Designing a minibinder for a scallop fatty acid-binding protein

A loop phenylalanine, with a second phenylalanine on a nearby helix, marks this site on the heart-like fatty acid-binding protein of scallops (Pectinidae). Every structure and binding verdict here comes from computation, and none from experiment.

The target sequence, possibly one domain of the protein: MSNGFIGTWIGTKKCGESEGFDDYCKEMKTATDIVDGFRAVTLGLTYTQMDDGQIEICVLSDGNNVKTTVFRPGVEYDSEGFDGKMYKILTTIDGNTSKENSIPVEKFHQGTTTMRTIENGTMHVESSSNANPSITMKYTMDRK

The starting minibinder, 91 residues long: MKRKITIEELAKELKKAKNLDDVIRILKELGLEVKLREKKNPNRSYIWARVRLDDGEAVYINVYRKGGKLIITIFDPARGRIIVIELEDER

Co-folded model of the target and the binder:
Amino acid sequence: MSNGFIGTWIGTKKCGESEGFDDYCKEMKTATDIVDGFRAVTLGLTYTQMDDGQIEICVLSDGNNVKTTVFRPGVEYDSEGFDGKMYKILTTIDGNTSKENSIPVEKFHQGTTTMRTIENGTMHVESSSNANPSITMKYTMDRK
Amino acid sequence: MKRKITIEELAKELKKAKNLDDVIRILKELGLEVKLREKKNPNRSYIWARVRLDDGEAVYINVYRKGGKLIITIFDPARGRIIVIELEDER
């Protein structure tokens, strides 16, 4: 099964310019200083296929790798967010579609679901509150 | 032990590292709390550590290998700031 996400993706807008950014951060109870710091940041992702079937994701901030996560699609893993909170994450990848469910270990909200879909060299990302799905952040990333 | 340190002082100390073990040692010598990631591949090593600075802000240190070099990033999400350190990787 091919993985359409392999490679480097750069956000097409600064985080603060994403549709629904402020409402989403409020719903996720993100600390105000973290929200303000991210407004001007352009995020990126590099997906790399590992020999053992795992996927490596590097999170890029203005093009620089600031976090590396390794996981097996379909297997839950723990990850610390940039807010200092721990999350249980389950990510699946099927060709050009990826679904991620992220739930805080401390349960200060009911988690988030992120859908990533690749179309014509652009990744469309939608992150929604599990408790209130109408609260959704949307943005795009271009393959670099 | 809490130690007050600026992001610039942290970067200066980390520039002294020659390899991944040095990075770990330097952080511990500074008295900083380090959460190390599990290594999944012997040819690839990862450190991700949360470090609280003297002004109470937290920054994140990511260490990885690229192109025969050891790369250290210090990311301050509250200020949207990043410092990148490129070092030769002496094994």
């Amino acid at each position: 099964m091919s993985n359409g996400f392999i490679g480097t993706w750069i956000g097409t807008k600064k985080c603060g310019e994403s549709e629904g950014f402020d409402d989403y951060c409020k719903e996720m109870k993100t600390a105000t200083d973290i929200v303000d710091g991210f407004r001007a940041v352009t995020l990126g992702l590099t997906y790399t296929q590992m020999d053992d079937g795992q996927i490596e994701i590097c999170v890029l901030s203005d093009g620089n790798n600031v976090k590396t996560t390794v996981f097996r699609p379909g297997v839950e893993y723990d990850s610390e967010g940039f807010d200092g909170k721990m999350y249980k994450i389950l990510t699946t990848i099927d060709g050009n579609t990826s679904k991620e469910n992220s739930i805080p270990v401390e349960k200060f909200h009911q988690g988030t679901t992120t859908m990533r879909t690749i179309e014509n060299g652009t990744m469309h990302v939608e992150s929604s509150s599990n408790a209130n799905p109408s609260i959704t952040m949307k943005y795009t990333m271009d393959r670099k | 032990m809490k130690r007050k340190i600026t992001i610039e002082e942290l970067a200066k100390e980390l520039k002294k590292a020659k390899n991944l073990d040095d990075v770990i040692r330097i952080l511990k010598e500074l008295g900083l709390e380090v959460k190390l990631r599990e290594k999944k591949n012997p040819n690839r090593s990862y450190i991700w550590a949360r470090v609280r600075l003297d002004d109470g802000e937290a920054v994140y240190i990511n260490v990885y290998r690229k192109g025969g070099k050891l790369i250290i990033t210090i990311f301050d999400p509250a200020r949207g700031r990043i410092i990148v350190i490129e070092l030769e990787d002496e094994r």

Each candidate makes its changes to the current lead, initially the starting design, and is compared with it. Changes always refer to binder residues.

1. Problem: The binder's Phe75 packs against the target's Phe38, Ser61, Val66 and Phe82, while Tyr64 rests on target Asn65 and Ile82 on target Asn64 and Val66. Is Tyr64Phe + Phe75Leu + Ile82Leu predicted to strengthen or weaken binding? Solution: It is predicted to weaken it greatly, and no reliable pose emerges. The changes look conservative, but two reshape side chains meeting target Val66, so shape may matter as well as hydrophobicity.

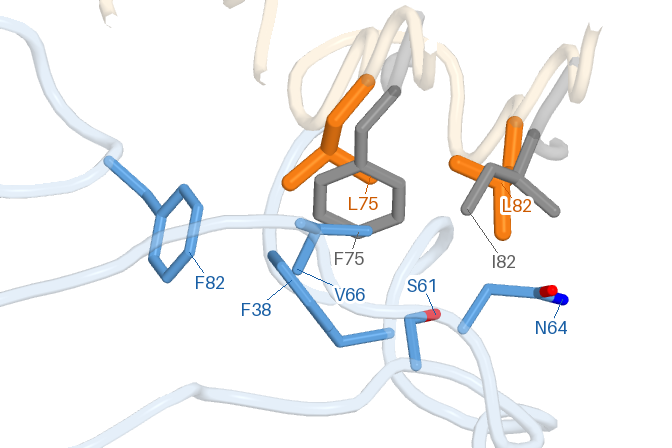
Phe75Leu and Ile82Leu near target Phe38, Val66 and Phe82, with old side chains gray, new ones orange and target residues blue. Here and below, any dashes link polar atoms that lie close in one sampled model; a bond that most other predictions lack is treated as absent in the text.

2. Problem: The binder's Arg37 hydrogen-bonds to the backbone of target Thr68, Phe75 occupies the hydrophobic patch around target Phe82, and Val84 touches target Asn64. Does Arg37Phe + Phe75Asn + Val84Ser give better predicted affinity than the current lead? Solution: No, far poorer, with no trustworthy pose. Polar asparagine probably suits that patch badly, though the other changes may contribute.

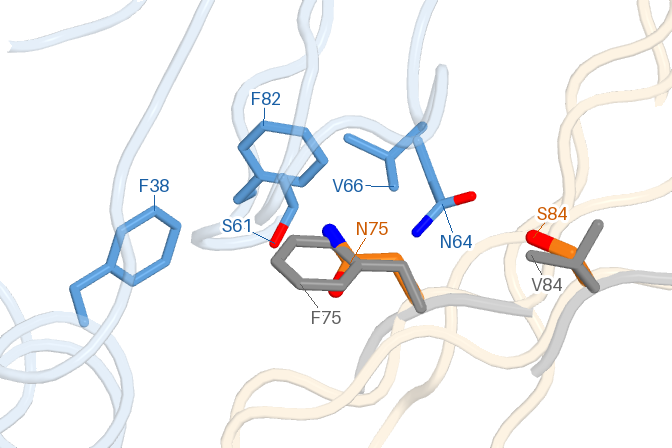
Phe75Asn and Val84Ser, laid onto the earlier pose, near target Phe38, Asn64, Val66 and Phe82.

3. Problem: In the binder's loops, Lys40 touches target Val70, Arg44 forms a salt bridge with target Glu56, and Pro77 meets target Phe38 and Phe82. What does Lys40Asn + Arg44Lys + Pro77Tyr do to predicted affinity? Solution: It lowers it sharply, leaving the binder's placement uncertain. Tyrosine may be too bulky beside the two rings, and lysine may reach Glu56 less well.

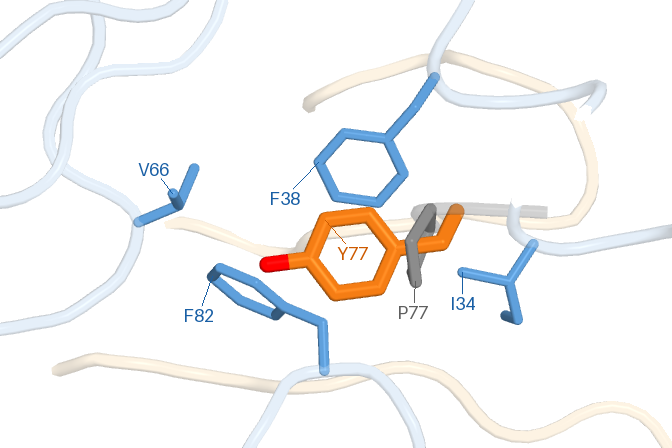
Pro77Tyr, laid onto the earlier pose, near target Ile34, Phe38 and Phe82.

4. Problem: The binder's Ala78 sits against target Asp33, and Ile82 against target Asn64 and Val66. How does Ala78Leu + Ile82Arg affect modelled binding? Solution: It impairs it severely, and no dependable complex forms. Plausibly, leucine crowds the aspartate, while arginine brings charge to a spot suited to nonpolar packing.

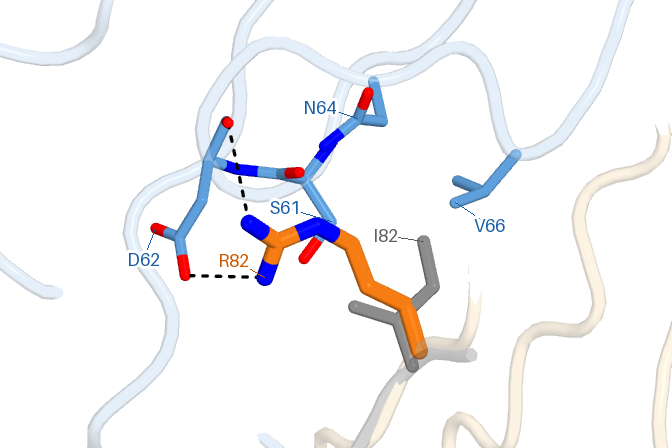
Ile82Arg near target Ser61, Asp62, Asn64 and Val66.

5. Problem: The binder's Arg37 bonds to the backbone of target Thr68, Tyr64 rests on target Asn65, and Phe75 spans the hydrophobic patch. Is the interaction likely to be reinforced by Arg37Gln + Tyr64Glu + Phe75Val? Solution: No, it is predicted to stay about the same, and the lead stands. Val75 still meets target Val66 and Phe82, Gln37 grazes target Val70, and Glu64 hydrogen-bonds to target Asn65. Binder Asn62 gains a bond to the Thr68 backbone, while Trp48 and Arg50 lose contacts. Gains may offset losses, and position 75 evidently need not be aromatic in this combination.

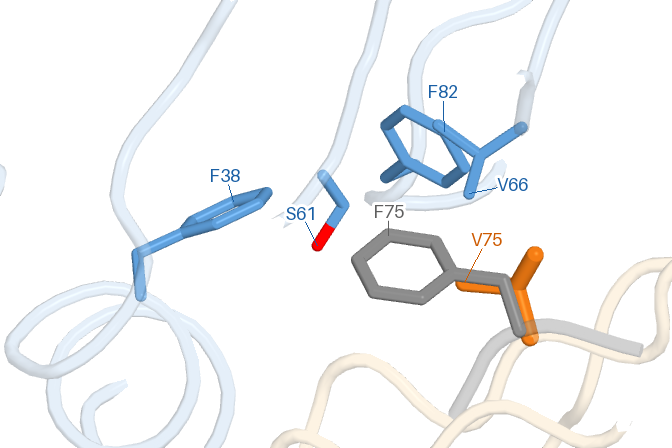
Phe75Val near target Phe38, Ser61, Val66 and Phe82.

6. Problem: The binder's Tyr46 lies on target Thr68, and Phe75 and Pro77 both touch target Phe38 and Phe82. Is Tyr46Trp + Phe75Tyr + Pro77Thr predicted to strengthen or weaken binding? Solution: It is predicted to weaken it markedly, with no credible pose. Two changes bring hydroxyls to the hydrophobic patch, where they may lack partners, although the larger tryptophan could also interfere.

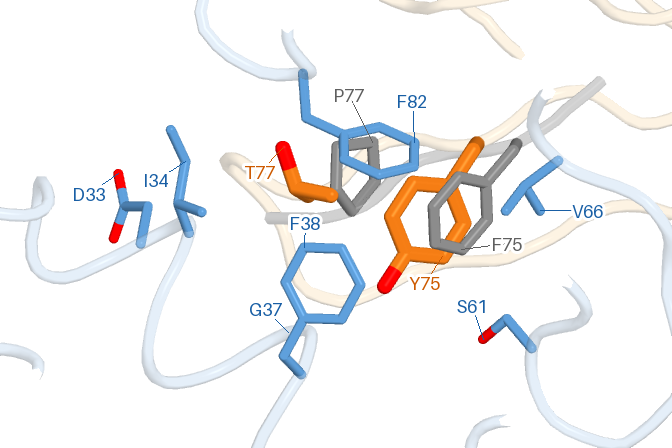
Phe75Tyr and Pro77Thr near target Ile34, Phe38, Val66 and Phe82.

7. Problem: The binder's Arg37 and Tyr46 both engage target Thr68, and Ala78 touches target Asp33. Does Arg37Trp + Tyr46Lys + Ala78Val give better predicted affinity than the current lead? Solution: No, poorer, and the pose is unresolved. Losing the tyrosine ring or enlarging position 78 could matter, but the three changes cannot be separated.

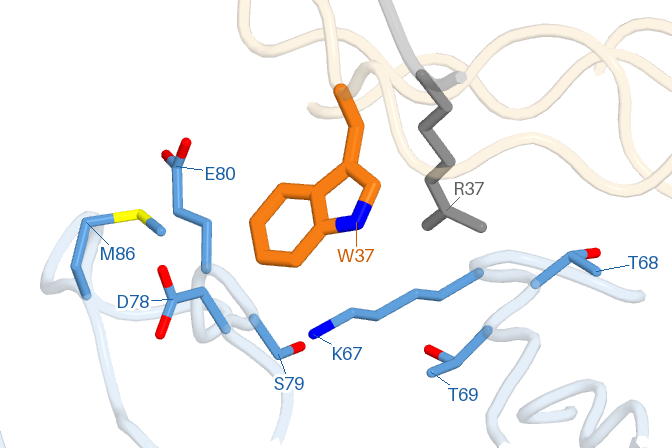
Arg37Trp, laid onto the earlier pose, near target Lys67, Thr68, Glu80 and Met86.

8. Problem: The binder's Arg50 packs on target Gly84, and Pro77 on target Phe38 and Phe82. What does Arg50Phe + Pro77Ile do to predicted affinity? Solution: It raises it, and this candidate becomes the current lead. Phe50 covers the target's Ile34, Phe82, Asp83 and Gly84, and its backbone bonds to target Glu80. Ile77 keeps both rings and adds target Ile34. Binder Arg52 now forms a salt bridge with target Asp33, which binder Glu57 no longer crowds with like charge. Fuller hydrophobic burial and better charge pairing probably outweigh contacts lost by binder Trp48.

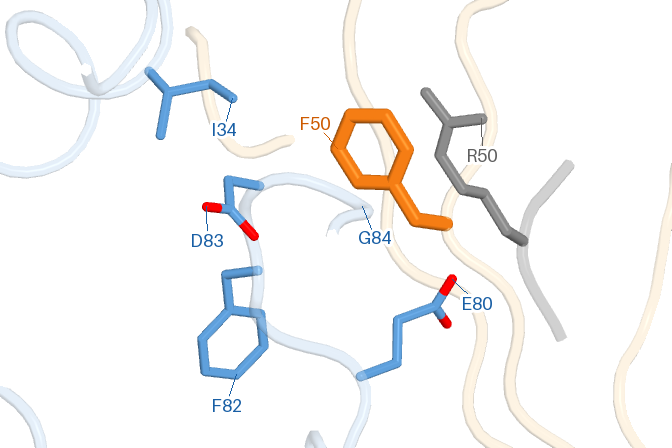
Arg50Phe near target Ile34, Glu80, Phe82, Asp83 and Gly84.

9. Problem: The binder's Tyr64 rests on target Asn65, while its Lys66 has no lasting contact. How does Tyr64Trp + Lys66Gln affect modelled binding? Solution: It impairs it. Trp64 still packs on Asn65 and Gln66 stays clear of the target, but binder Asn62 loses its hydrogen bond to the Asn65 backbone. That loss may explain the decline, though which change causes it is unclear.

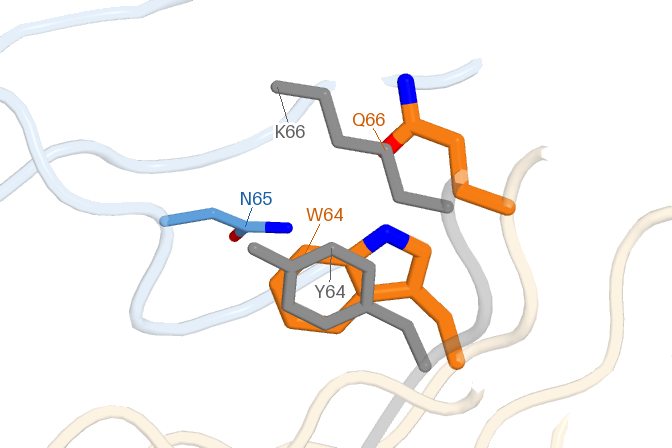
Tyr64Trp and Lys66Gln, with target Asn65.

10. Problem: The binder's Arg52 pairs with target Asp33, Tyr64 rests on target Asn65, and Phe75 touches target Phe38, Val66 and Phe82. Is the interaction likely to be reinforced by Arg52His + Tyr64Ala + Phe75Leu? Solution: No, it is likely to be badly undermined, and no convincing pose remains. Giving up a salt bridge and two rings together may cost too much. Side-chain size at 75 alone is an incomplete explanation, since the valine candidate holds level.

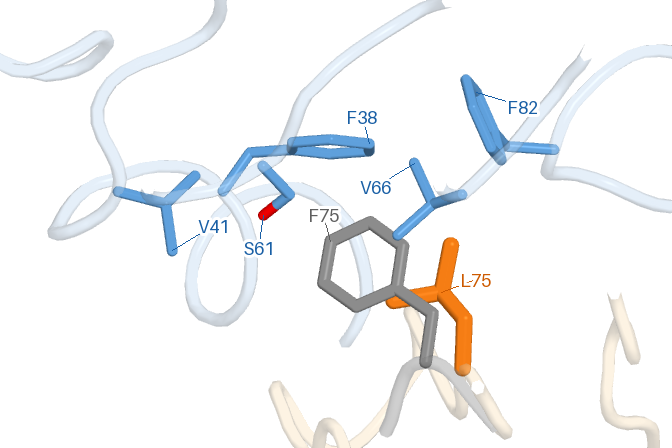
Phe75Leu near target Phe38, Val41, Val66 and Phe82.

11. Problem: The binder's Arg37 now only brushes target Thr68, Thr69 and Val70, Thr73 bonds to the backbone of target Asn65, and Ala78 grazes target Asp33 and Gly37. Is Arg37His + Thr73Val + Ala78Ser predicted to strengthen or weaken binding? Solution: It is predicted to strengthen it, and all three changes carry forward. Val73 packs on target Asn65 and Val66, Ser78 hydrogen-bonds to Asp33, and His37 makes no stable contact. Binder Ala58 also reaches target Ile34. A nonpolar group beside Val66 and a small donor beside the aspartate may each match their surroundings better.

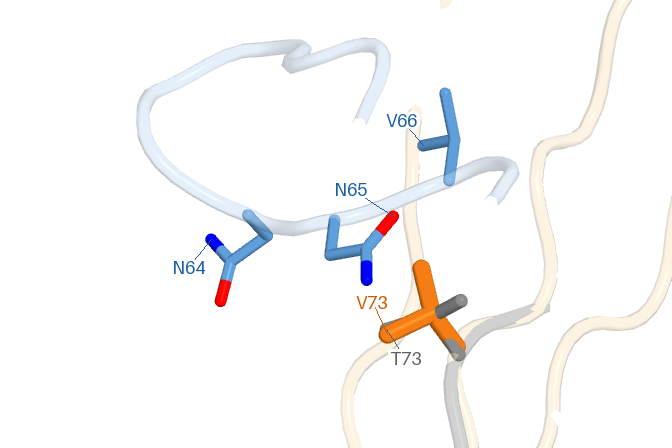
Thr73Val near target Asn64, Asn65 and Val66.

12. Problem: The binder's Lys35 forms a salt bridge with target Glu80, Lys39 has no persistent contact, and Tyr64 rests on target Asn65. Does Lys35Arg + Lys39Ile + Tyr64Trp give better predicted affinity than the current lead? Solution: Yes, and it takes over as the lead, in a shifted pose. Arg35 keeps the salt bridge, Ile39 packs on target Val70, and Trp64 stays on Asn65. Binder His37 now bonds to Glu80 and touches target Met86, while Phe50 loses its contacts with target Glu80, Phe82 and Asp83. The new contacts on the target's strands probably drive the gain. Tyr64Trp also appears in the less favorable candidate 9, so its own effect is uncertain.

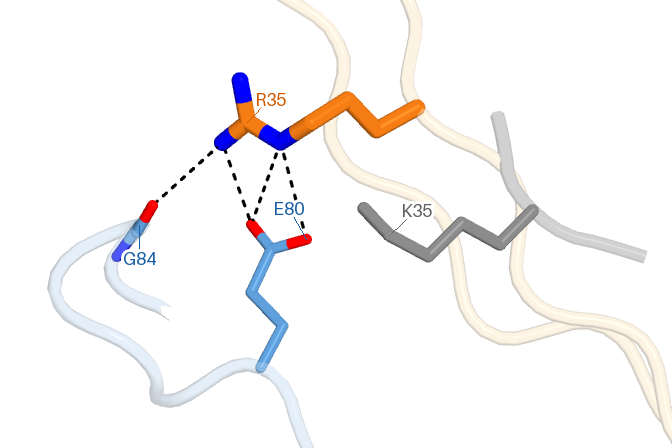
Lys35Arg near target Glu80 and Gly84, with the old binder laid onto the new pose.

13. Problem: Neither the binder's loop residue Pro42 nor its strand residue Leu70 regularly touches the target. What does Pro42Ser + Leu70Val do to predicted affinity? Solution: It leaves it about unchanged, so the lead is kept. Both replacements stay away from the target, and the fold presumably tolerates them.

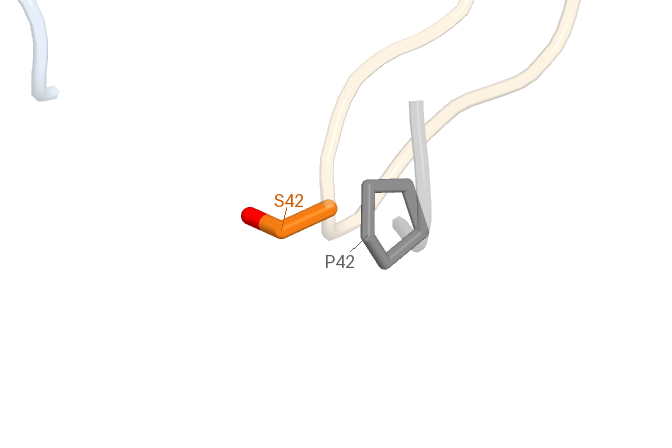
Pro42Ser, with no target residue close enough to draw.

14. Problem: The binder's Asp55, in a loop, and Ile61, on a strand, make no sustained target contact. How does Asp55Ser + Ile61Val affect modelled binding? Solution: It impairs it. Neither replacement reaches the target, yet binder Tyr60 trades its bonds to target Glu80 and the Gly81 backbone for one to the Phe82 backbone, and Phe75 leaves target Phe38. Shortening position 61 may unsettle the strand carrying Tyr60.

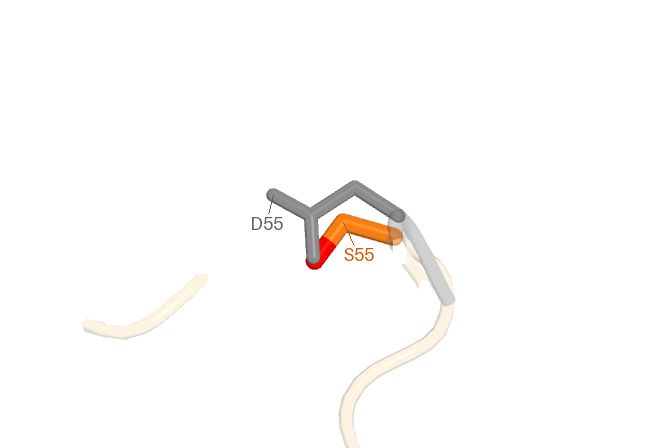
Asp55Ser, with no target residue within drawing range.

15. Problem: The binder's Leu20, in a helix, and Lys40, in a loop, have no steady partner on the target. Is the interaction likely to be reinforced by Leu20Arg + Lys40Glu? Solution: No, it is likely undermined. Neither new residue makes stable contact. Binder His37 loses its bond to target Glu80, and Tyr46 its packing on target Glu56 and Val70, although Phe50 returns to Glu80 and Phe82. The effect appears indirect, perhaps because added negative charge suits this acidic surface poorly.

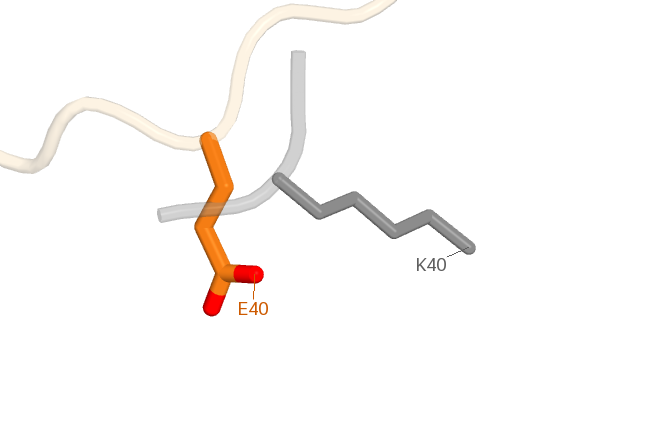
Lys40Glu, with no target residue near enough to show.

16. Problem: The binder's Val73 lightly touches target Asn65 and Val66, and Ile82 packs on target Ser61 and Asn64. Is Val73Ile + Ile82Thr predicted to strengthen or weaken binding? Solution: It is predicted to weaken it. Ile73 packs more fully, and Thr82 hydrogen-bonds to Asn64 but no longer meets Ser61. Binder Phe50 regains target Phe82, while Trp48 leaves it and Tyr46 loses target Glu56 and Val70. The new bond apparently fails to repay the lost packing.

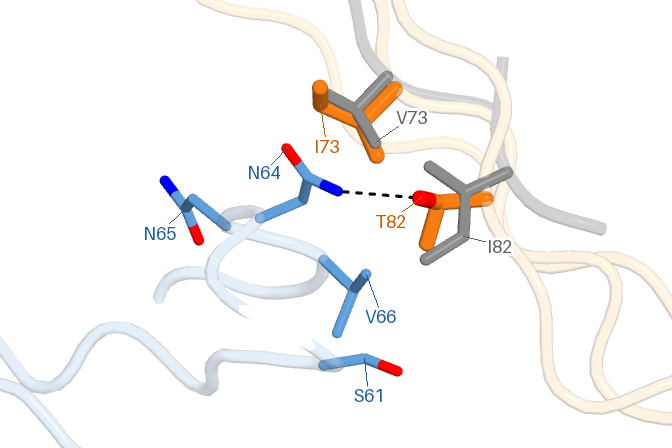
Ile82Thr and Val73Ile near target Ser61, Asn64, Asn65 and Val66.

17. Problem: The binder's Lys40 and Arg79 lack stable contacts, and Ile82 lies on target Ser61 and Asn64. Does Lys40Glu + Arg79Lys + Ile82Thr give better predicted affinity than the current lead? Solution: No, poorer. Glu40 remains clear of the target, Lys79 skims target Gly37, and Thr82 bonds to Asn64. Binder Phe50 again gains contacts as Tyr46 loses target Glu56 and Val70, and Trp48 leaves target Lys67. This recurring trade suggests a less favorable seating of the binder.

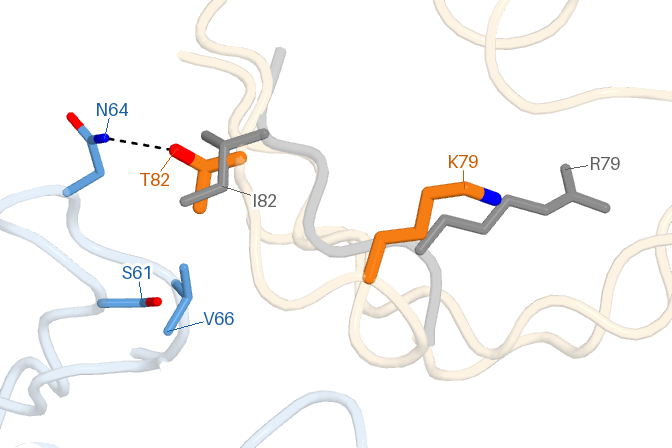
Ile82Thr and Arg79Lys, with target Ser61, Asn64 and Val66.

Candidate 12 is the best overall, with a confidently modelled interface and far better predicted binding than the start. It carries Lys35Arg + Arg37His + Lys39Ile + Arg50Phe + Tyr64Trp + Thr73Val + Pro77Ile + Ala78Ser.

Its sequence is: MKRKITIEELAKELKKAKNLDDVIRILKELGLEVRLHEIKNPNRSYIWAFVRLDDGEAVYINVWRKGGKLIIVIFDISRGRIIVIELEDER

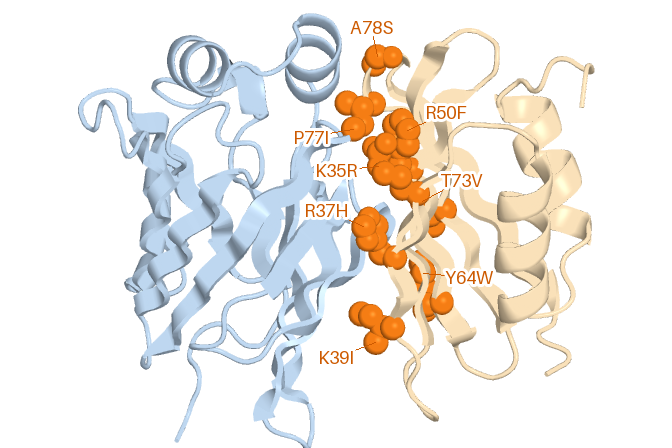
The final complex, with the target pale blue, the binder pale orange and side chains that differ from the start as orange spheres.

The predictions favor nonpolar cover for the target's Ile34, Phe38, Val66 and Phe82, supplied chiefly by binder Phe75 and Ile77, with the rings of Trp48 and Tyr60 also meeting Phe82. Along the target's strands, they favor binder Ile82 on Ser61 and Asn64, Asn62 bonding to Asn65 and Thr68, an aromatic at 64 on Asn65, and Ile39 and Tyr46 on Val70. The target's acids suit positive or hydrogen-bonding partners: binder Arg35, His37 and Tyr60 for Glu80, Arg44 and Tyr46 for Glu56, and a small residue such as Ser78 beside Asp33.

Because every candidate combines changes, the cautions are tentative. The predictions disfavor polar groups at binder positions 75 and 77, leucine at 75, larger hydrophobic residues at 78, replacement of Tyr46 or Ile82, and glutamate at 40. Even changes away from the interface can lower predicted affinity when the contacts of binder Tyr46 or Tyr60 are disturbed.